Client: The target is an Hpt domain-containing protein from Aminiphilus.

Target sequence: MDDGHGENGPAAAVDVEELLSLCDDDGEMLDELLRAFAEDEPRLYGALERAFHAEDFESLAKNAHALKGVLAALAAIPGRDLALALERAGRNANLEEVRRIVPLLREELDRVSRALHVLEGALPHDTSA

Starting binder: SEREKFRKLFERFREFGLKLEENGNITESFFRFFMEKARQKIEEADFEDEEAYTRVYSFLYKMLERFGFDEEEIEEILEE

Consultant: All structures and outcomes here are computed predictions, untested by experiment.

Client: In binder helix 2, Glu36 has no steady contact, while Lys37 salt-bridges target Asp24 and touches Met29. Do Glu36Lys and Lys37Phe make the binder bind better?

Consultant: Yes, predicted binding goes up, and this mutant becomes the template. Lys36 pairs with target Glu28 and Glu32, and Phe37 lies against both and Met29. Better charge matching and packing probably outweigh the lost bridge, though neither change is isolated.

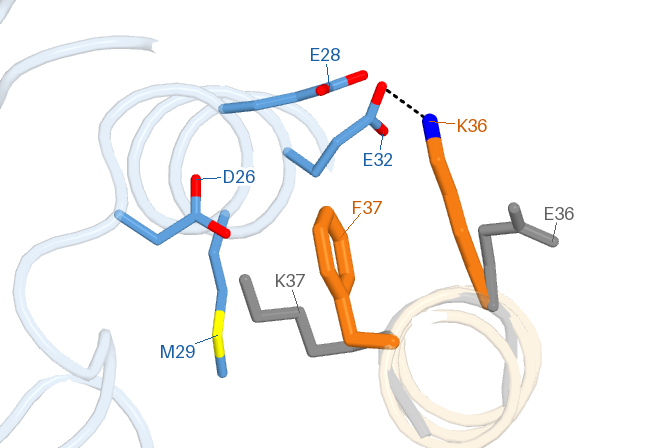
Glu36Lys and Lys37Phe by target Glu28, Met29 and Glu32, with old side chains gray, new ones orange and target residues blue. In every panel, a dashed line is a polar contact in that particular model; some don't hold up in repeat predictions, and the text doesn't count them.

Client: In helix 3, Phe59 rests on target Met29, and Lys62 grazes target Ser21 and Leu22. What is your verdict on Phe59Ala with Lys62Leu?

Consultant: Unfavourable; modelled binding goes down. Neither replacement keeps a steady contact, and binder Phe37 leaves target Glu32. Removing the ring may leave a hydrophobic gap.

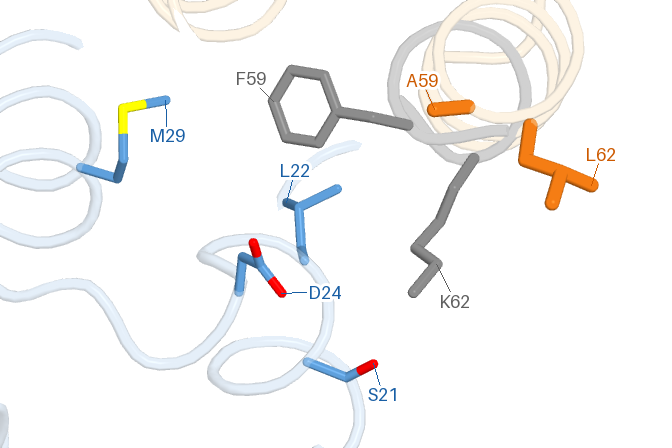
Phe59Ala and Lys62Leu near target Ser21, Leu22 and Met29.

Client: Loop residue Thr27 hydrogen-bonds to target Asp40, and Phe30 in helix 2 nestles among target Leu33, Ala36, Asp40, Val70 and Ala73. Do Thr27His and Phe30Trp strengthen the hold?

Consultant: No, predicted binding gets far weaker, and no reliable bound arrangement emerges. The larger side chains may overcrowd a snug site.

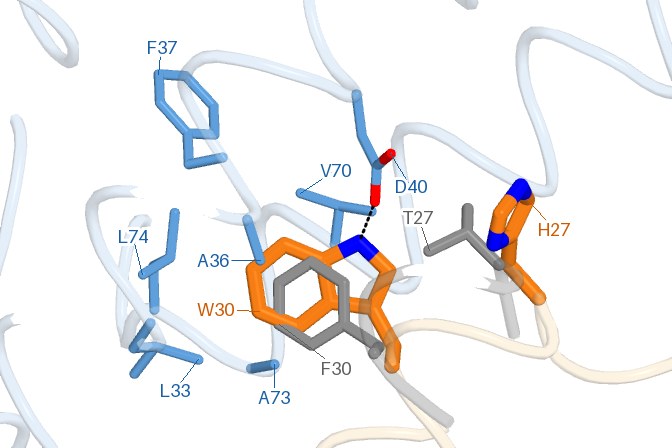
Thr27His and Phe30Trp near target Leu33, Asp40 and Val70.

Client: Binder Phe37 covers target Glu28, Met29 and Glu32, while Arg66 in helix 3 salt-bridges target Glu18 and touches Leu22. Do Phe37Met and Arg66Ala improve binding?

Consultant: No, this mutant is expected to bind worse. Met37 reaches only target Met29, Ala66 touches target Ala73, and binder Lys62 takes over the Glu18 bridge. Reduced packing at 37 is a plausible cause.

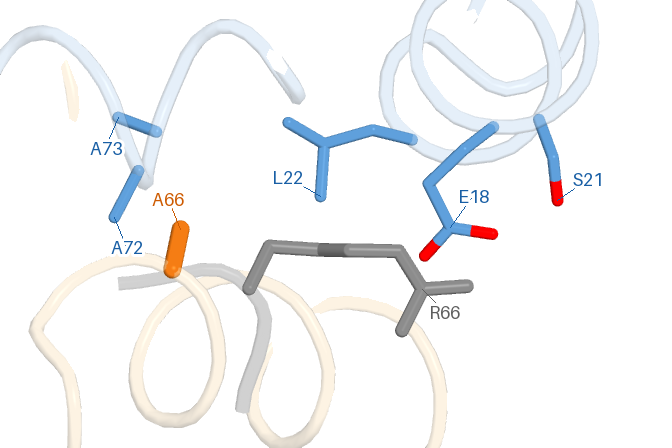
Arg66Ala near target Glu18, Leu22 and Ala73.

Client: How would you judge Phe33Tyr, Arg66Lys and Phe67Tyr? Phe33 in helix 2 contacts target Met29, Glu32 and Leu33; Arg66 meets target Glu18 and Leu22; neighbouring Phe67 touches target Ala73.

Consultant: Neutral; computed binding is flat, so the template stays. These conservative changes preserve those contacts, which probably explains it. Lys66 adds a backbone hydrogen bond to target Ala73 and Tyr67 reaches target Gly69, while binder Asn25 loses its bond to target His65.

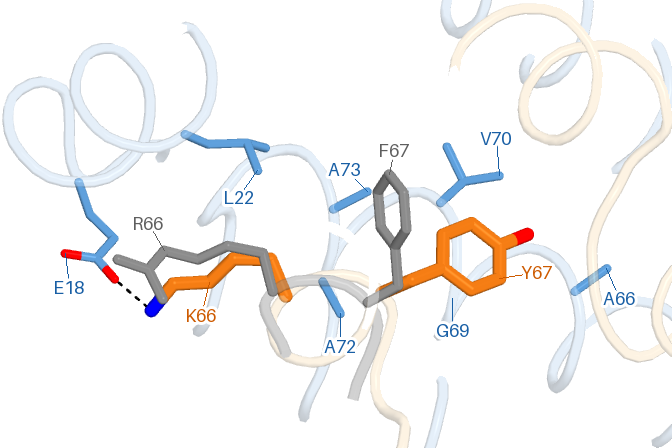
Arg66Lys and Phe67Tyr near target Glu18, Gly69 and Ala73.

Client: Loop residue Gly24 skims target His65 and Ala66, and Phe59 sits on target Met29. Do Gly24Tyr and Phe59Val tighten the hold?

Consultant: No, predicted binding weakens. Tyr24 only brushes the target, Val59 loses contact, and binder Glu44 sits near the like-charged target Asp24. Valine may be too short to replace the ring.

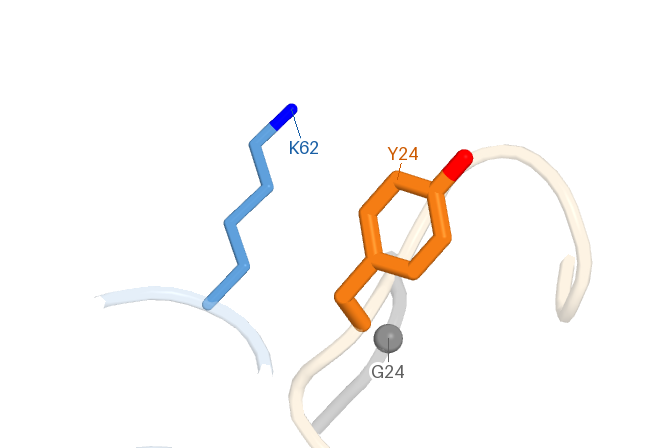
Gly24Tyr near target Lys62.

Client: Phe33 and Phe59 both lean on target Met29. Does Phe33Tyr with Phe59Glu bind better?

Consultant: No, it is modelled to bind far worse. Glu59 has no steady partner, and binder Tyr33 and Phe37 both lose target Glu32. Since Tyr33 appears in a neutral mutant, suspicion falls on putting a carboxylate beside a hydrophobic patch on an acidic surface.

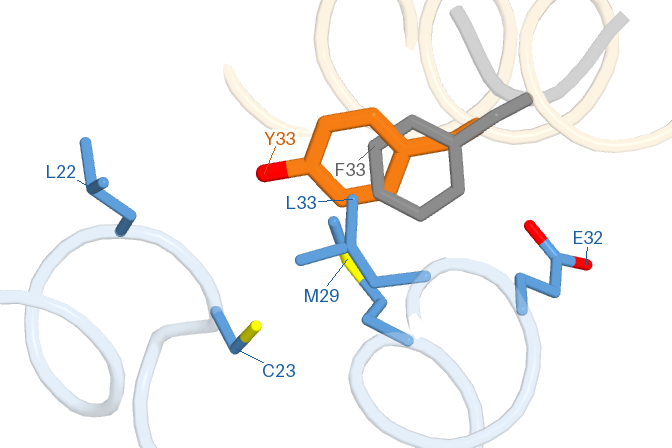
Phe33Tyr near target Met29, Glu32 and Leu33.

Client: Phe30 fills the site around target Leu33 and Val70, and Lys36 bridges to target Glu28 and Glu32. Your verdict on Phe30Met with Lys36Glu?

Consultant: Unfavourable; predicted binding drops sharply, and the binder cannot be placed with confidence. Glu36 would probably repel those glutamates, and flexible methionine may fill the site less well.

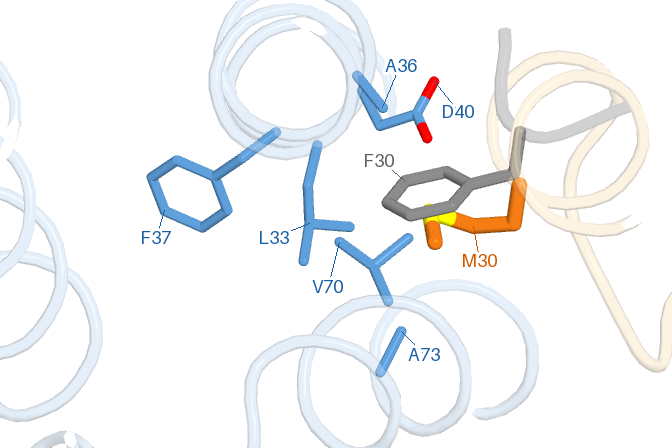
Phe30Met near target Leu33, Ala36 and Val70.

Client: Do Phe37Ile and Arg66Phe strengthen the grip? Binder Phe37 spans target Glu28, Met29 and Glu32, and Arg66 pairs with target Glu18.

Consultant: No, computed binding gets much weaker, with no dependable pose to explain why. Branched isoleucine may fit poorly, or a rigid ring at 66 may clash.

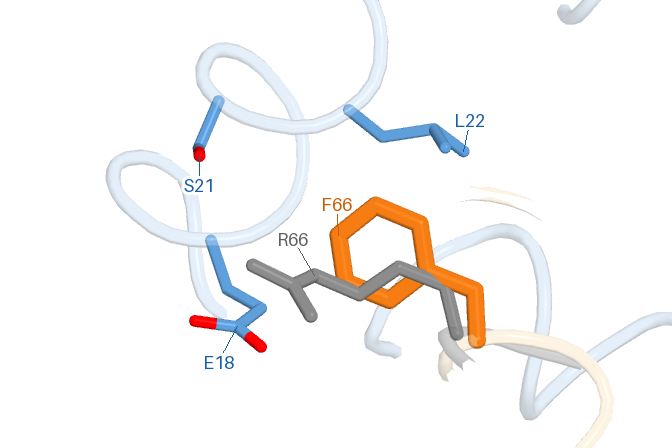
Arg66Phe overlaid on the template's pose, near target Glu18, Ser21 and Leu22.

Client: Ser29 in helix 2 touches target Ala36 and hydrogen-bonds to target Glu39 and Asp40. Does Ser29Thr make binding better?

Consultant: Yes, predicted binding rises, giving a new template. Thr29 keeps those contacts and also packs against both acidic residues, probably through its extra methyl group.

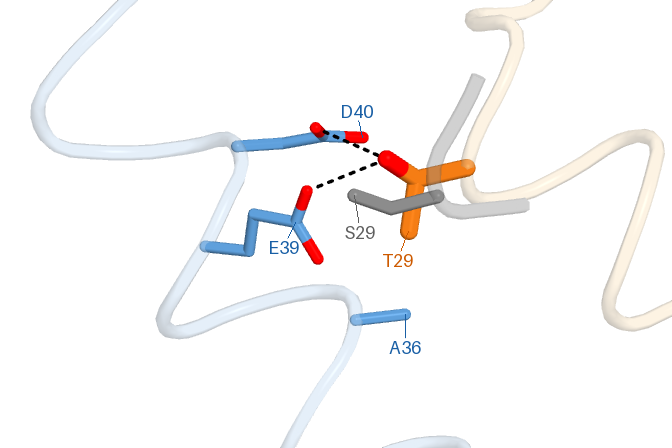
Ser29Thr near target Ala36, Glu39 and Asp40.

Client: Loop residue Asn25 now only grazes target His65 and Gly69, and binder Glu28 in helix 2 has no steady contact. What verdict do Asn25Asp and Glu28Pro get?

Consultant: Favourable; modelled binding goes up, and both join the template. Asp25 hydrogen-bonds to target His65, perhaps because a carboxylate is a stronger acceptor. Pro28 makes no steady contact, but may stabilise the start of the helix. Either could be responsible.

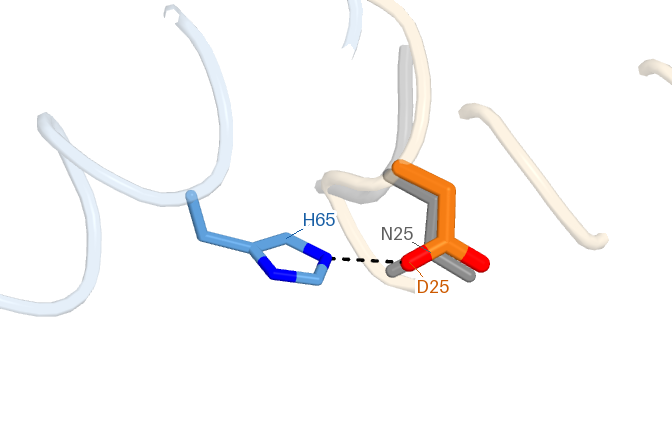
Asn25Asp near target His65.

Client: Thr29 bonds to target Glu39 and Asp40, while Gln40 in helix 2 brushes target Asp26 and Glu28. Do Thr29Trp and Gln40Asn strengthen the hold?

Consultant: No, expected binding gets far weaker, and the pose is uncertain. Tryptophan lacks the hydroxyl and is probably too bulky here, though Asn40 may contribute.

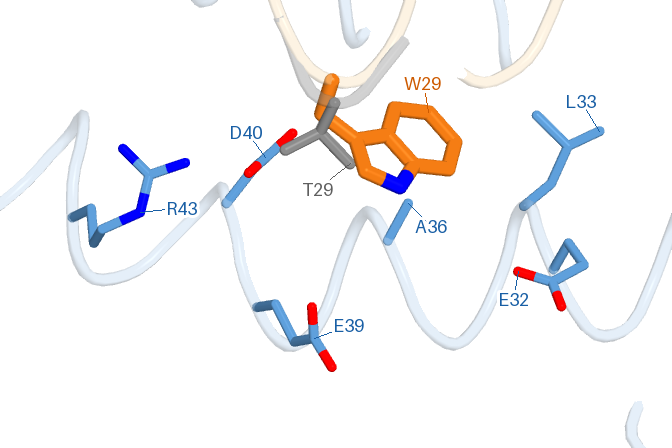
Thr29Trp near target Ala36, Glu39 and Asp40.

Client: Do Thr29Ser, Phe33Val and Met63Ile improve binding? Thr29 meets target Ala36, Glu39 and Asp40; Phe33 covers target Met29, Glu32 and Leu33; Met63 in helix 3 skims target Leu22 and Met29.

Consultant: Yes, predicted binding goes up, and all three enter the template. Ser29 keeps both hydrogen bonds, Val33 retains target Glu32 and Leu33, and Ile63 grazes target Leu22. Binder Phe34 gains target Leu22 and Met29, while Phe30 trades target Asp40 for Leu74. A smaller residue at 33 may let neighbouring rings settle closer.

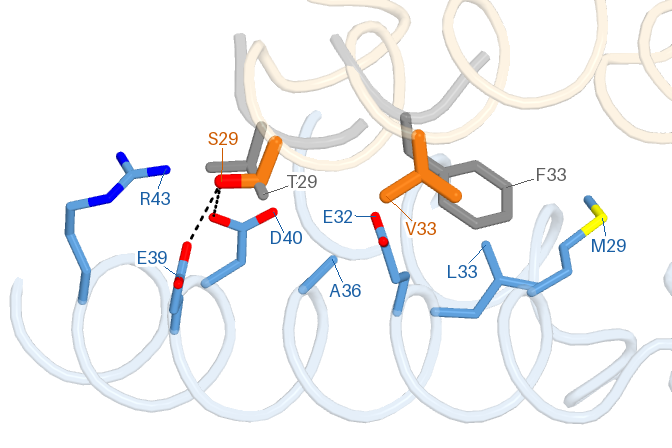
Thr29Ser and Phe33Val near target Glu32, Leu33 and Asp40.

Client: Lys41 in helix 2 salt-bridges target Asp24, and binder Lys62 hydrogen-bonds to target Ser21. How do you rate Lys41Arg with Lys62Arg?

Consultant: Neutral; computed binding is level, and the template stands. Arg41 bridges target Asp24 and Asp26 and bonds to the Cys23 backbone; Arg62 bonds to target Ser21's backbone. Extra polar contacts may gain little when competing with water.

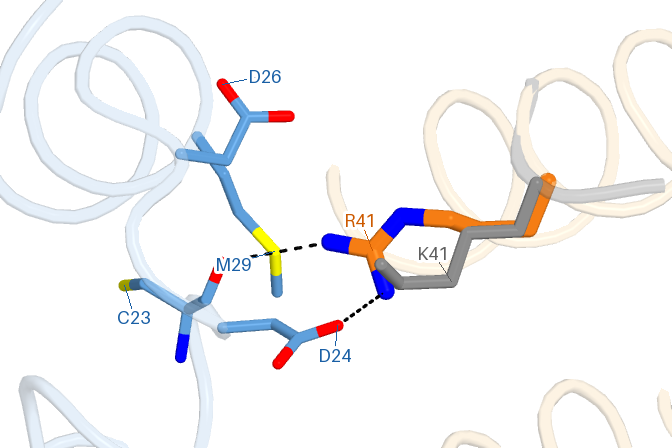
Lys41Arg near target Cys23, Asp24 and Asp26.

Client: Phe59 now rests on target Leu22 and Met29. Does Phe59Leu alone strengthen binding?

Consultant: No, predicted binding gets weaker. Leu59 hardly reaches target Leu22, and binder Phe37 loses target Glu28 and Glu32, although Lys41 and Arg66 gain packing. Hydrophobicity alone seems insufficient without the ring's reach.

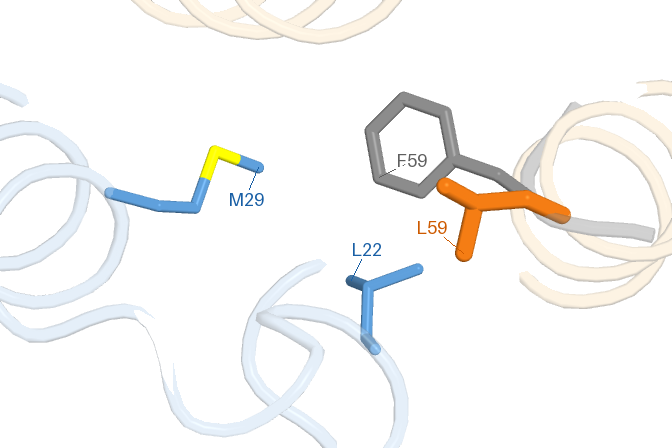
Phe59Leu near target Leu22 and Met29.

Client: Glu65 in helix 3 has no steady contact. Arg66 salt-bridges target Glu18, touches Leu22 and bonds to the Glu18 and Ala73 backbones. Your verdict on Glu65Lys with Arg66Ala?

Consultant: Neutral; modelled binding is flat, so neither is kept. Lys65 finds no partner, and Ala66 only skims target Leu22 and Ala72. Binder Lys62 switches to target Asp24 and Phe67 gains target Ala73, possibly compensating.

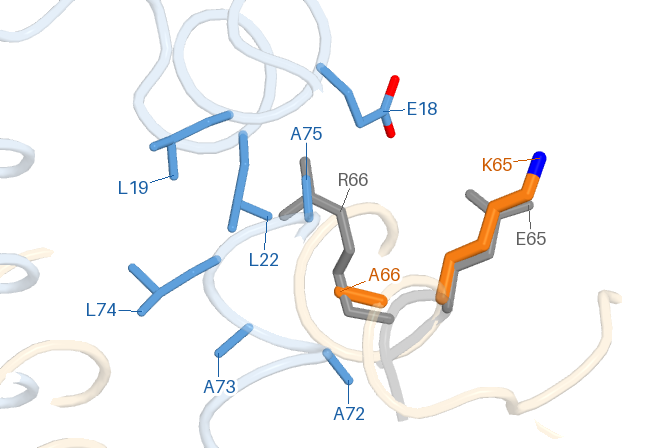
Glu65Lys and Arg66Ala near target Glu18, Leu22 and Ala72.

Client: Which design is best overall?

Consultant: The template carrying Asn25Asp, Glu28Pro, Phe33Val, Glu36Lys, Lys37Phe and Met63Ile, which is predicted to bind far better than the start.

Its sequence: SEREKFRKLFERFREFGLKLEENGDITPSFFRVFMKFARQKIEEADFEDEEAYTRVYSFLYKILERFGFDEEEIEEILEE

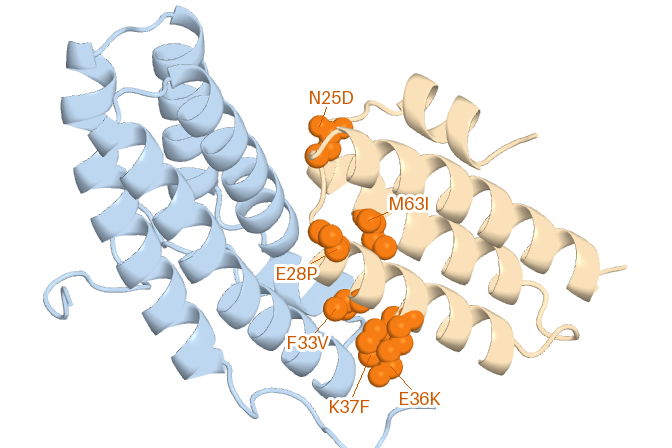
The final complex, with the target pale blue, the binder pale orange and side chains differing from the start as orange spheres.

Client: What does this target want from a binder?

Consultant: The predictions favour phenylalanines at binder positions 30, 34, 37 and 59, covering the hydrophobic surface around target Leu22, Met29, Leu33 and Val70. Only Phe59 is supported by a change made alone. Valine suits position 33, at least alongside Ser29 and Ile63.

Around that core, they favour positive side chains at 36 and 41 facing target Glu32 and Asp24, small hydroxyl residues at 27 and 29 for target Asp40, and Asp25 for target His65, accompanied by Pro28. Position 66 tolerates lysine or alanine in some combinations.

They argue against smaller or acidic residues at 59. Judging from combined changes, they also disfavour bulky residues at 27 or 29, replacing the phenylalanines at 30 or 37, and negative charge at 36.